A Nanobody Against an MD-2-Related Lipid-Recognition Domain Protein

The target was an MD-2-related lipid-recognition domain-containing protein from Pleocyemata, a group of crustaceans; the sequence used may be one domain of it. The binder was a nanobody of 112 residues. Every structure and every binding outcome described here was computed, and none was measured in a laboratory.

Target sequence: MRILLFLLLASYVSATVFQDCGSVGSDVTFIVEGCDVPPCLLQRGTIIPTIIDFIPSANSDTLTNAITGNLGGIDVPWPGMDPDACHFTTCPITAGTKTHWEMPVEILAEYPEISTVVTFKLLDSSGASQSCILMPVTLV

Starting design: EVQLVESGGGLVQAGGSLRLSCVASGITISDHFLAWYRQPPGNERDWVATIVQDVTLYADSVKGRFTVSRDNAKNTLYLQMNSLEPEDTATYYCWDDDVKIWGQGTLVTVSS

Co-folded model of the target and the binder:
């Protein structure tokens, strides 16, 4: 017996368009729920599912979330972000083996209404950006 | 009155190039989120390219052939279109996301 409520798929969810800022991993894809065309509209007071897939260029026992927003020309760390990306994927990561990272990003209600560019980096143990993603966003 | 006015459309053979311009008046666009869209005959308006700060993003169908840029001194958004294909035939519109306005459009026709 089951509720087959299915399973709906991310199968028609398109990858989100982004600018690569120097990923040393390959085949980087990026999905922000509800974001097909820039800017990504991020509703304050909600949690937005975010997915990064990539193929690591090197083995690493660790992976670090480094997410920043540009405020007035200065990149500022995203407040409250868990820095341990291994909580959102399987570590260690292995060179040549596709890695799936999936994190709920909380958009706090107290954030200002701004439009900016967000940088999403996943750093390996050497400090290299296995994925480096620039995405225009509007906090609404 | 705030306006965006596109120009530079026309008839071009496949493989050719065109440069579209979008001149803004009544607003300054230098730090705005700006985009090009296109509407093929009988179809809906599709996103083509976006520029904000130094970030440029492109739809897959135009990546590598089209380049979006802006000249803040002239308050103008550009779209350089190279290696044009018949499927690029459309009316091209500029869009300013900060103030939510469209231009009137410029027609590009690519013949085989």
């Amino acid at each position: 017996m089951r509720i087959l409520l299915f399973l709906l798929l991310a199968s028609y969810v398109s990858a989100t368009v982004f600018q690569d800022c120097g990923s040393v991993g390959s085949d980087v894809t990026f999905i922000v729920e509800g974001c097909d065309v820039p800017p990504c509209l991020l509703q304050r007071g909600t949690i937005i599912p975010t997915i990064i897939d990539f193929i690591p260029s090197a083995n690493s026992d660790t992976l670090t979330n480094a997410i920043t927003g540009n405020l007035g020309g200065i990149d500022v760390p995203w407040p409250g972000m868990d820095p341990d990306a291994c909580h959102f994927t399987t570590c260690p990561i292995t060179a040549g083996t596709k890695t799936h990272w999936e994190m709920p990003v909380e958009i706090l209600a107290e954030y200002p209404e701004i439009s900016t560019v967000v940088t999403f980096k996943l750093l390996d143990s050497s400090g290299a950006s296995q994925s480096c993603i620039l995405m225009p966003v509007t906090l609404v | 009155e705030v306006q965006l006015v596109e120009s530079g459309g026309g008839l071009v053979q496949a493989g050719g190039s065109l440069r579209l311009s979008c001149v803004a008046s009544g607003i300054t666009i230098s730090d705005h989120f700006l985009a090009w869209y296109r509407q093929p005959p009988g179809n809906e308006r599709d996103w083509v390219a976006t520029i904000v700060q130094d970030v440029t993003l492109y739809a897959d169908s135009v990546k590598g052939r089209f380049t979006v840029s802006r000249d803040n001194a002239k308050n103008t958004l550009y779209l350089q279109m190279n290696s044009l294909e018949p499927e690029d035939t459309a009316t091209y519109y500029c869009w300013d996301d900060d103030v939510k306005i469209w231009g009137q459009g410029t027609l590009v026709t690519v013949s085989s």

Residues are numbered sequentially along each chain as shown, not by an antibody scheme. In the model, the starting nanobody sat mainly on its CDR2. Binder L57 lay against target V17, F18, Q19, P38 and P136, while V55 reached Q19, V117 and L134. T56 made a backbone hydrogen bond to Q19, V52 touched P136, Q53 touched V117, and T50 met P38. Around this core, framework W47 covered V17, V37 and P38, CDR1 F33 rested on P39 and P136, and CDR3 D97 touched P39. Each design below was compared with the incumbent, the best design up to that point.

1. According to the prediction, F to Y at position 33, L to I at 57 and Y to H at 58 together made the binder better at holding the target. Y33 kept the contacts of F33 with target P39 and P136 and added S115. I57 gave up Q19 but held V17, F18, P38 and P136; residue 58 grazed V17 before and after. Nearby, Q53 gained a hydrogen bond to N70, which may have helped, though the three substitutions were not separated. All three were carried forward.

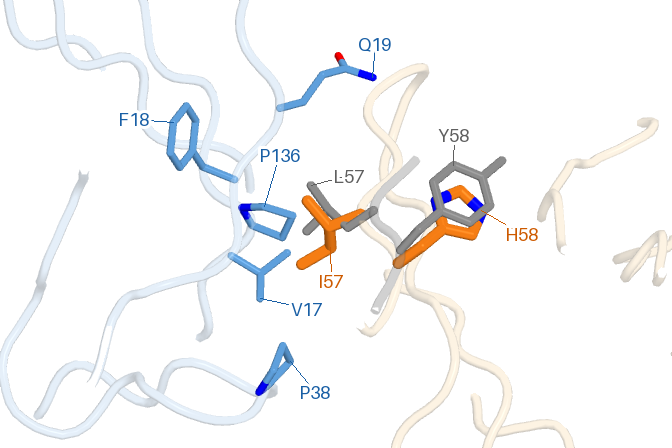
Close-up of L to I at position 57 and Y to H at 58, with the old side chains gray, the new ones orange, and target residues V17, F18, Q19, P38 and P136 blue. Only one of the repeated predictions is pictured each time, with dashes for its possible hydrogen bonds; the text goes by what most predictions agree on, which may be fewer bonds.

2. On the matter of D to Y at position 54 and V to P at 55, predicted binding suffered badly. In the incumbent, D54 made only slight contact with target Q19, whereas V55 was enclosed by Q19, V117, L134 and P136. The model could not place the new design reliably, so its contacts cannot be read. Proline restricts the backbone, which may have disturbed the CDR2 loop. The incumbent stayed.

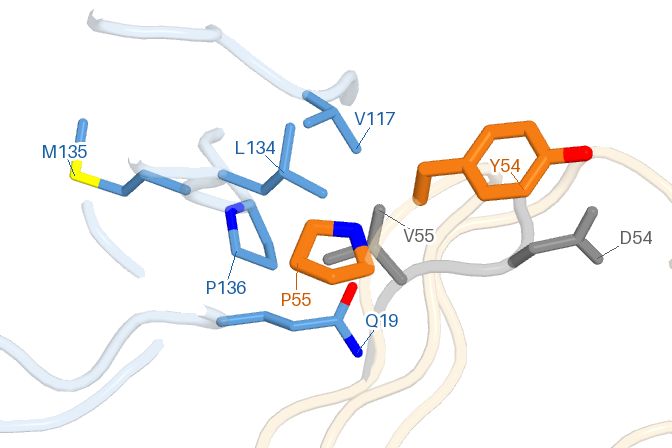
Close-up of V to P at position 55 and D to Y at 54, the variant laid onto the earlier pose, with target residues Q19, V117, L134, M135 and P136.

3. T to V at position 56 and I to R at 57 were likely, relative to the incumbent, strongly detrimental to binding the target, by the model's estimate. T56 had hydrogen-bonded to target Q19, and I57 had lain among V17, F18, P38 and P136. No trustworthy placement emerged for either replacement. A plausible reason is that arginine brought a charge into a largely nonpolar patch, while valine could not replace the threonine's side-chain hydrogen bond. The incumbent was kept.

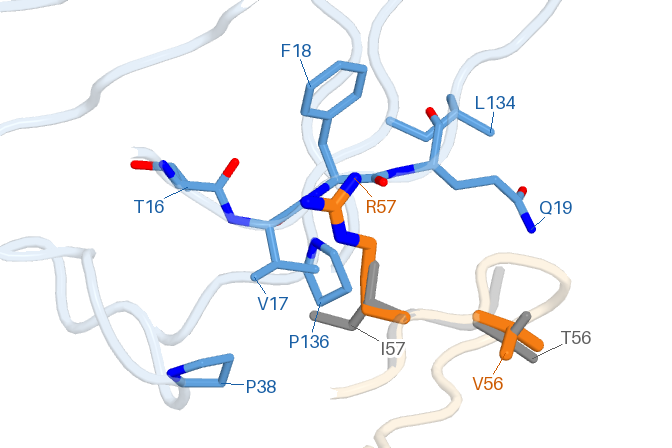
Close-up of I to R at position 57 and T to V at 56, the variant laid onto the earlier pose, with target residues T16, V17, F18, Q19, P38, L134 and P136.

4. The predicted effect of V to T at position 55, I to R at 57 and D to G at 97 on binding, judged against the incumbent, was a large reduction. V55 and I57 had supplied CDR2's nonpolar contacts with target V117, L134, V17 and F18, among others, and D97 had hydrogen-bonded to S115 and T138. The variant's pose was too uncertain to show what replaced them. Glycine has no side chain with which to keep D97's bonds, but the fault cannot be assigned to one position. The incumbent remained.

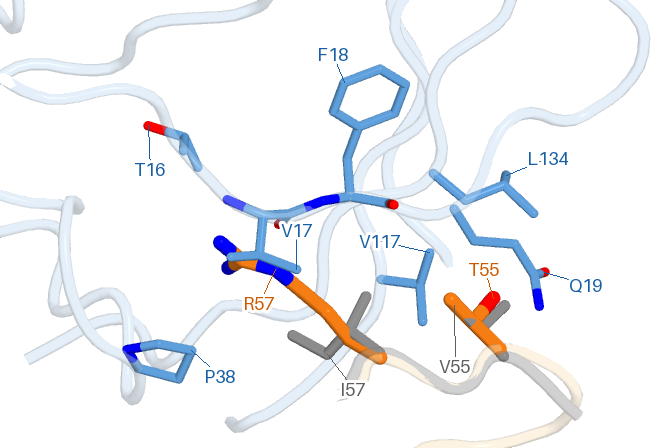
Close-up of I to R at position 57 and V to T at 55, the variant laid onto the earlier pose, with target residues T16, V17, F18, Q19, P38, V117 and L134.

5. According to the prediction, V to H at position 55 and D to H at 97 made the binder far worse at holding the target. The first substitution put a larger, more polar ring where V55 had met target Q19, V117, L134 and P136. The second removed the acid that had bonded to S115 and T138. The model settled on no clear arrangement. Poor accommodation of the polar ring at 55 is one possible reason, with the share of each change unknown. The incumbent held its place.

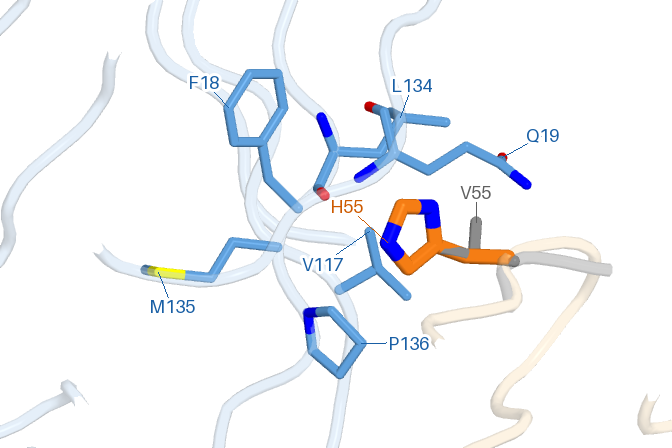
Close-up of V to H at position 55, the variant laid onto the earlier pose, with target residues F18, Q19, V117, L134, M135 and P136.

6. On the matter of Y to T at position 33, T to S at 56 and I to V at 57, predicted binding suffered greatly. The whole pose shifted. T33 kept only a slight contact with target S115, S56 merely brushed Q19, and V57 moved from V17, F18 and P38 to Q19 and V117, keeping P136. Q53 lost N70. New hydrogen bonds from Y37 to the backbone of P38, and from the backbone of H58 to Q19, evidently did not compensate. The lost side-chain bonds to Q19 and N70 may have contributed. The incumbent stood.

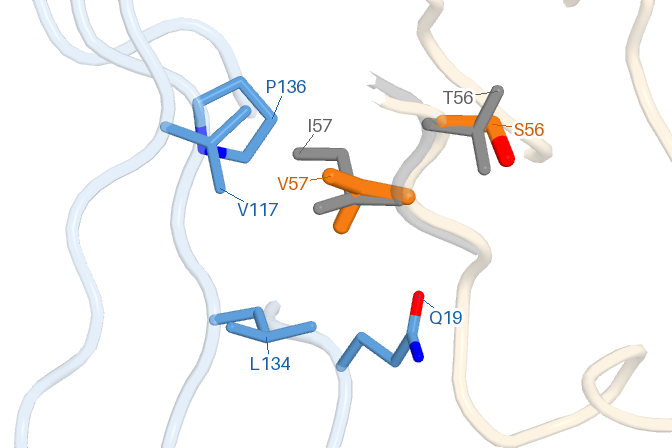
Close-up of I to V at position 57 and T to S at 56, the old binder laid onto the new pose, with target residues Q19, V117, L134 and P136.

7. V to W at position 52 and T to E at 50 were likely, relative to the incumbent, severely detrimental to binding the target, as modelled. V52 had fitted against target T116, V117 and P136, and T50 had touched P136. Neither new side chain could be positioned with confidence. Tryptophan is much larger than valine and glutamate adds a charge beside a proline, so crowding or an unsatisfied charge may explain the fall. The incumbent was retained.

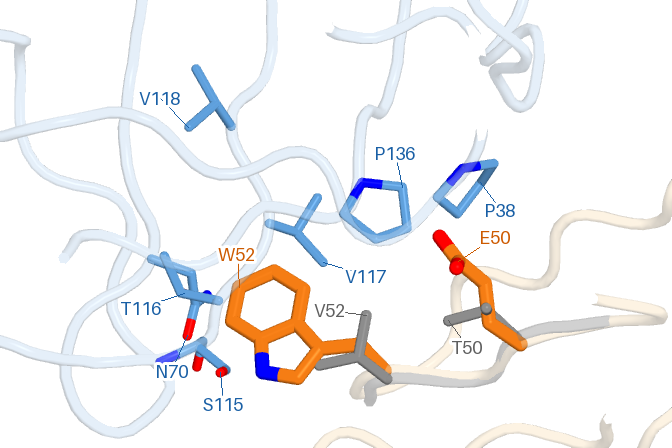
Close-up of V to W at position 52 and T to E at 50, the variant laid onto the earlier pose, with target residues P38, N70, S115, T116, V117, V118 and P136.

8. The predicted effect of Y to H at position 33, V to L at 55 and D to N at 97 on binding, judged against the incumbent, was a large reduction. Y33 had touched target P39, S115 and P136; V55 had filled the space by Q19, V117, L134 and P136; D97 had bonded to S115 and T138. The altered interface was not resolved reliably. Leucine is nonpolar like valine but larger, so size may matter at 55, although three changes came together. The incumbent was unchanged.

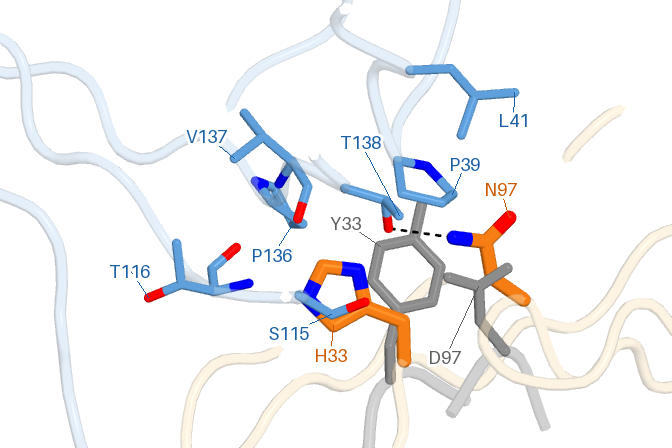
Close-up of Y to H at position 33 and D to N at 97, with target residues P39, L41, S115, T116, P136, V137 and T138.

9. According to the prediction, V to S at position 55 and D to Q at 97 made the binder far worse at holding the target. Serine is smaller and more polar than the valine that had contacted target Q19, V117, L134 and P136. Glutamine is longer than aspartate and lacks its charge, at the site that had bonded to S115 and T138. With no dependable pose, the likeliest inference is a loss of nonpolar contact at 55, unproven by this pair. The incumbent continued.

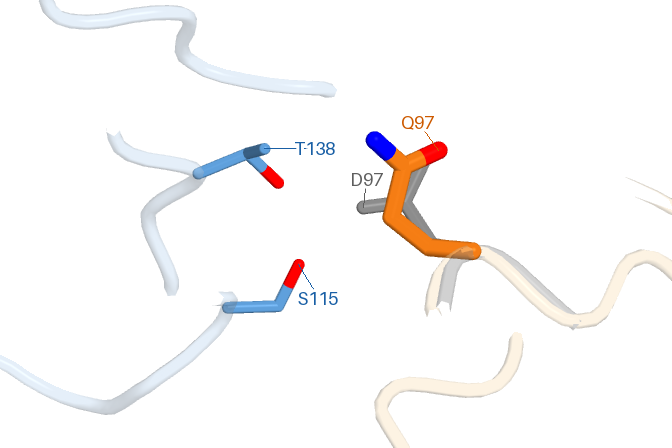
Close-up of D to Q at position 97, the variant laid onto the earlier pose, with target residues S115 and T138.

10. On the matter of Q to D at position 53 and I to L at 57, predicted binding suffered, though less severely than in designs 2 to 9. Q53 had hydrogen-bonded to target N70 and touched V117; D53 only skimmed N70. L57 kept V17, F18 and P136 and exchanged P38 for Q19. W47 regained V37, while V52 lost T116. The shorter, charged side chain at 53 probably cost the N70 bond, but the leucine may share the blame. The incumbent stayed.

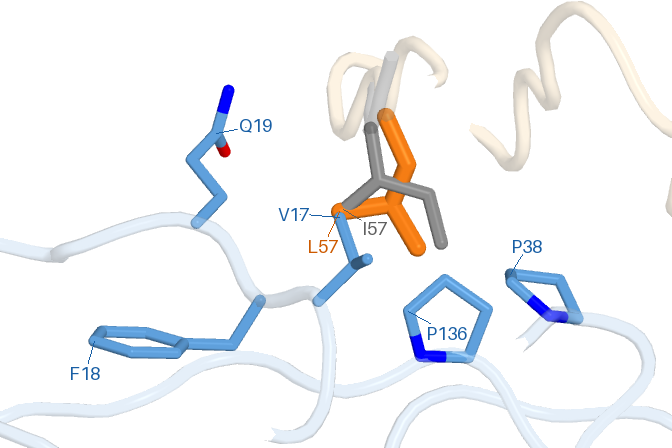
Close-up of I to L at position 57, with target residues V17, F18, Q19, P38 and P136.

11. Y to S at position 33, Q to H at 53 and I to Y at 57 were likely, relative to the incumbent, highly detrimental to binding the target, according to the model. The replaced residues had covered target P39, S115 and P136, bonded to N70, and lain against V17, F18 and P38. None of the three new side chains was placed convincingly. Tyrosine's bulk at 57 may have been hard to fit, but the design does not isolate it. The incumbent was kept.

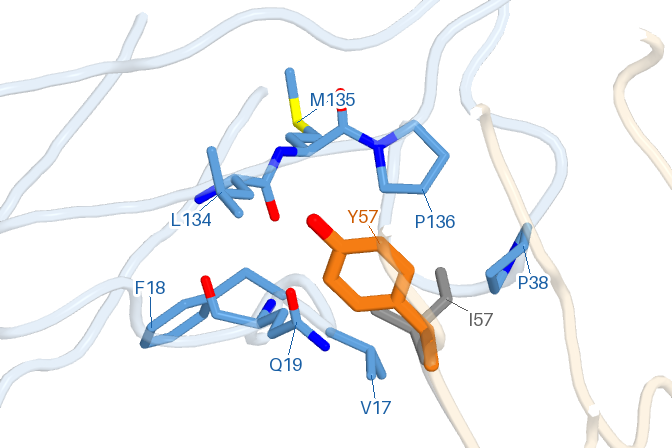
Close-up of I to Y at position 57, the variant laid onto the earlier pose, with target residues V17, F18, Q19, P38, L134, M135 and P136.

12. The predicted effect of Q to E at position 53 and I to L at 57 on binding, judged against the incumbent, was a reduction, of plain rather than large size. E53 retained only a faint contact with target N70, losing the hydrogen bond and the contact with V117. L57 again exchanged P38 for Q19. Glutamate nearly matches glutamine in size, so its charge is the likelier objection at 53, with leucine's part still unsettled. The incumbent remained.

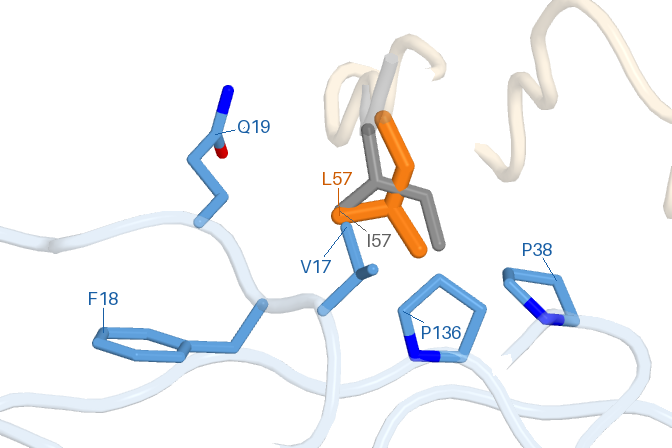
Close-up of I to L at position 57, with target residues V17, F18, Q19, P38 and P136.

13. According to the prediction, T to Q at position 56 and K to H at 100 made the binder far worse at holding the target. Q56 held target Q19 through its backbone, where T56 had used its side chain. Residue 100 had no steady contact in either design. D97 lost its bonds to S115 and T138. Glutamine's greater length may have suited 56 poorly, but these contacts do not fully explain so large a fall. The incumbent stood.

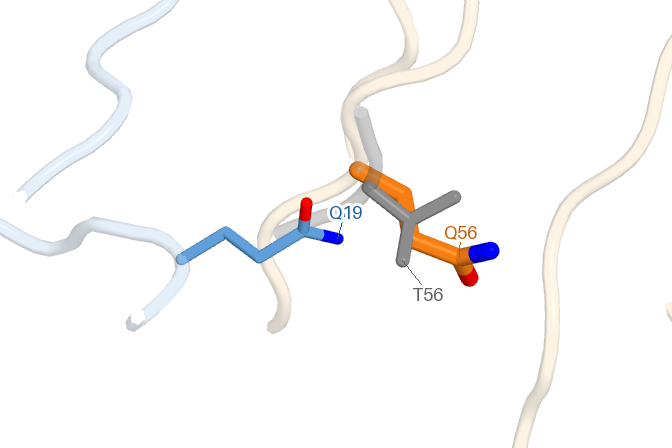
Close-up of T to Q at position 56, with target residue Q19.

14. On the matter of V to L at position 52, V to P at 55 and I to F at 57, predicted binding suffered severely. These three residues had formed most of the nonpolar face of CDR2, against target T116, V117, L134, P136, V17, F18 and P38. Their replacements had no dependable placement. All remained nonpolar, so shape seems a better explanation than polarity, without showing which change mattered most. The incumbent was retained.

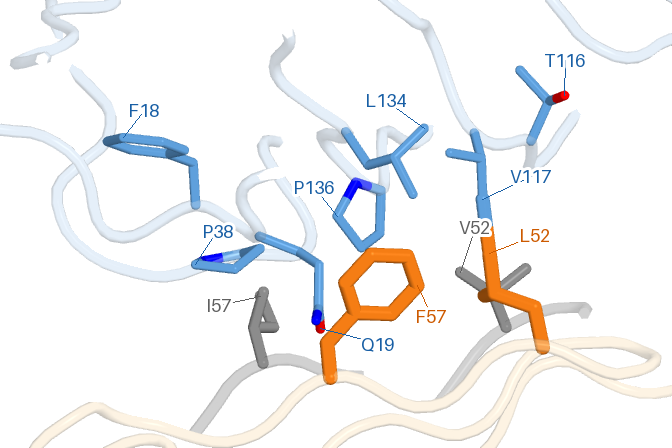
Close-up of I to F at position 57 and V to L at 52, with target residues F18, Q19, P38, T116, V117, L134 and P136.

15. Y to I at position 33, Q to E at 53 and D to A at 97 were likely, relative to the incumbent, strongly detrimental to binding the target, as computed. Y33 had touched target P39, S115 and P136, Q53 had bonded to N70, and D97 had bonded to S115 and T138. The new contacts could not be established. Alanine cannot form D97's side-chain bonds, a possible but unisolated cause. The incumbent held.

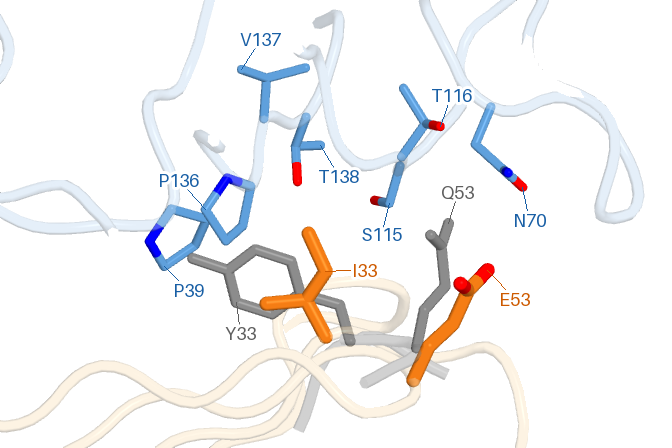
Close-up of Y to I at position 33 and Q to E at 53, with target residues P39, N70, S115, T116, P136, V137 and T138.

16. The predicted effect of Y to A at position 33 and I to T at 57 on binding, judged against the incumbent, was an improvement. A33 kept target P39 but gave up S115 and P136, and D97 lost its bonds to S115 and T138. Yet T57 preserved all four contacts of I57, with V17, F18, P38 and P136. T50 gained a hydrogen bond to the backbone of P38, and W47 regained V37. The smaller side chains may have let CDR2 settle more favorably, though neither was tested alone. Both were carried forward.

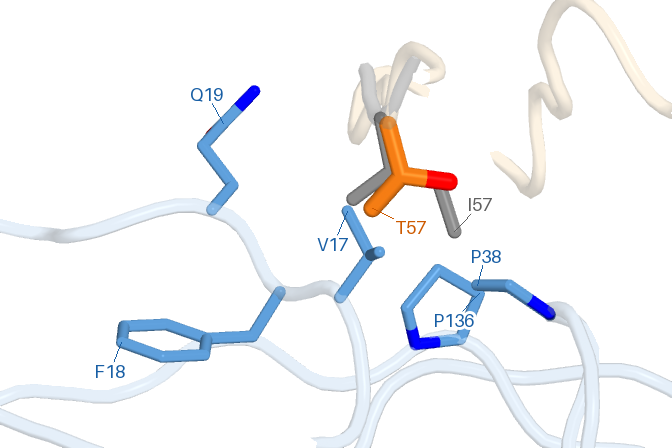
Close-up of I to T at position 57, with target residues V17, F18, Q19, P38 and P136.

17. According to the prediction, T to I at position 57 and D to E at 98 made the binder far worse at holding the target. I57 kept target V17, F18, P38 and P136 and added Q19, while E98 preserved the hydrogen bond to S115. The losses lay between them in the sequence: T56 lost its bond to Q19, Q53 lost V117, and V55 lost P136. The bulkier isoleucine may have disturbed its CDR2 neighbors, but E98 was changed too. The design was not adopted.

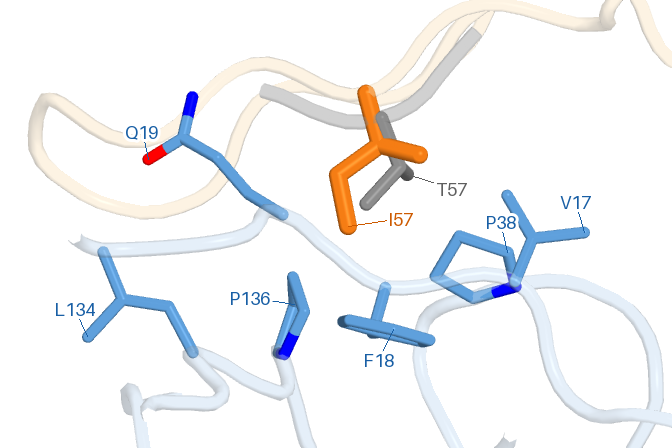
Close-up of T to I at position 57, with target residues V17, F18, Q19, P38, L134 and P136.

The best design overall was therefore number 16, predicted to bind far better than the starting design. It differed from the start by A33, T57 and H58.

Final design: EVQLVESGGGLVQAGGSLRLSCVASGITISDHALAWYRQPPGNERDWVATIVQDVTTHADSVKGRFTVSRDNAKNTLYLQMNSLEPEDTATYYCWDDDVKIWGQGTLVTVSS

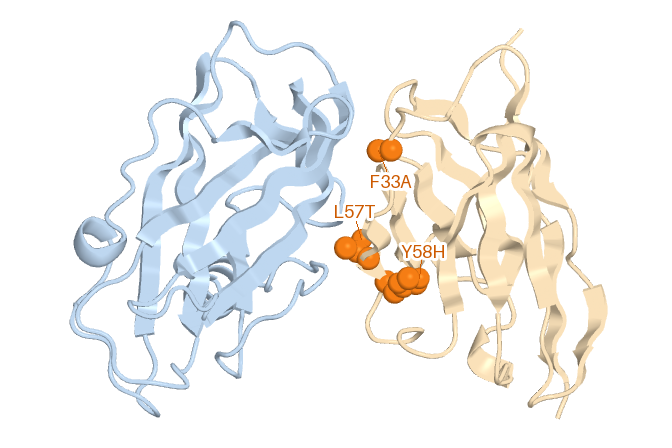
The whole final complex, with the target pale blue, the binder pale orange, and the side chains that differ from the start shown as orange spheres.

What this target wants, so far as the predictions show, is a closely fitted CDR2 with a few well-placed polar groups. They favor valine at 55, against target Q19, V117, L134 and P136; proline, threonine, histidine, leucine and serine all appeared there in much weaker designs, always with other changes. Valine at 52 is likewise favored over tryptophan or leucine. At 57, threonine served best, in company with A33; arginine, tyrosine and phenylalanine appeared only in designs that fell far, which advises against charge or aromatic bulk.

The polar positions call for particular side chains. The predictions favor a neutral glutamine at 53 for target N70, and threonine at 56 for Q19. Threonine at 50 can reach the backbone of P38, and glutamate there is best avoided. At 33, small alanine was favored beside P39, but only together with T57. Aspartate at 97 is the cautious choice, since every replacement accompanied a large predicted loss, although its hydrogen bonds proved dispensable in the best design. Aspartate at 98 bonds to S115, and glutamate offered no evident advantage.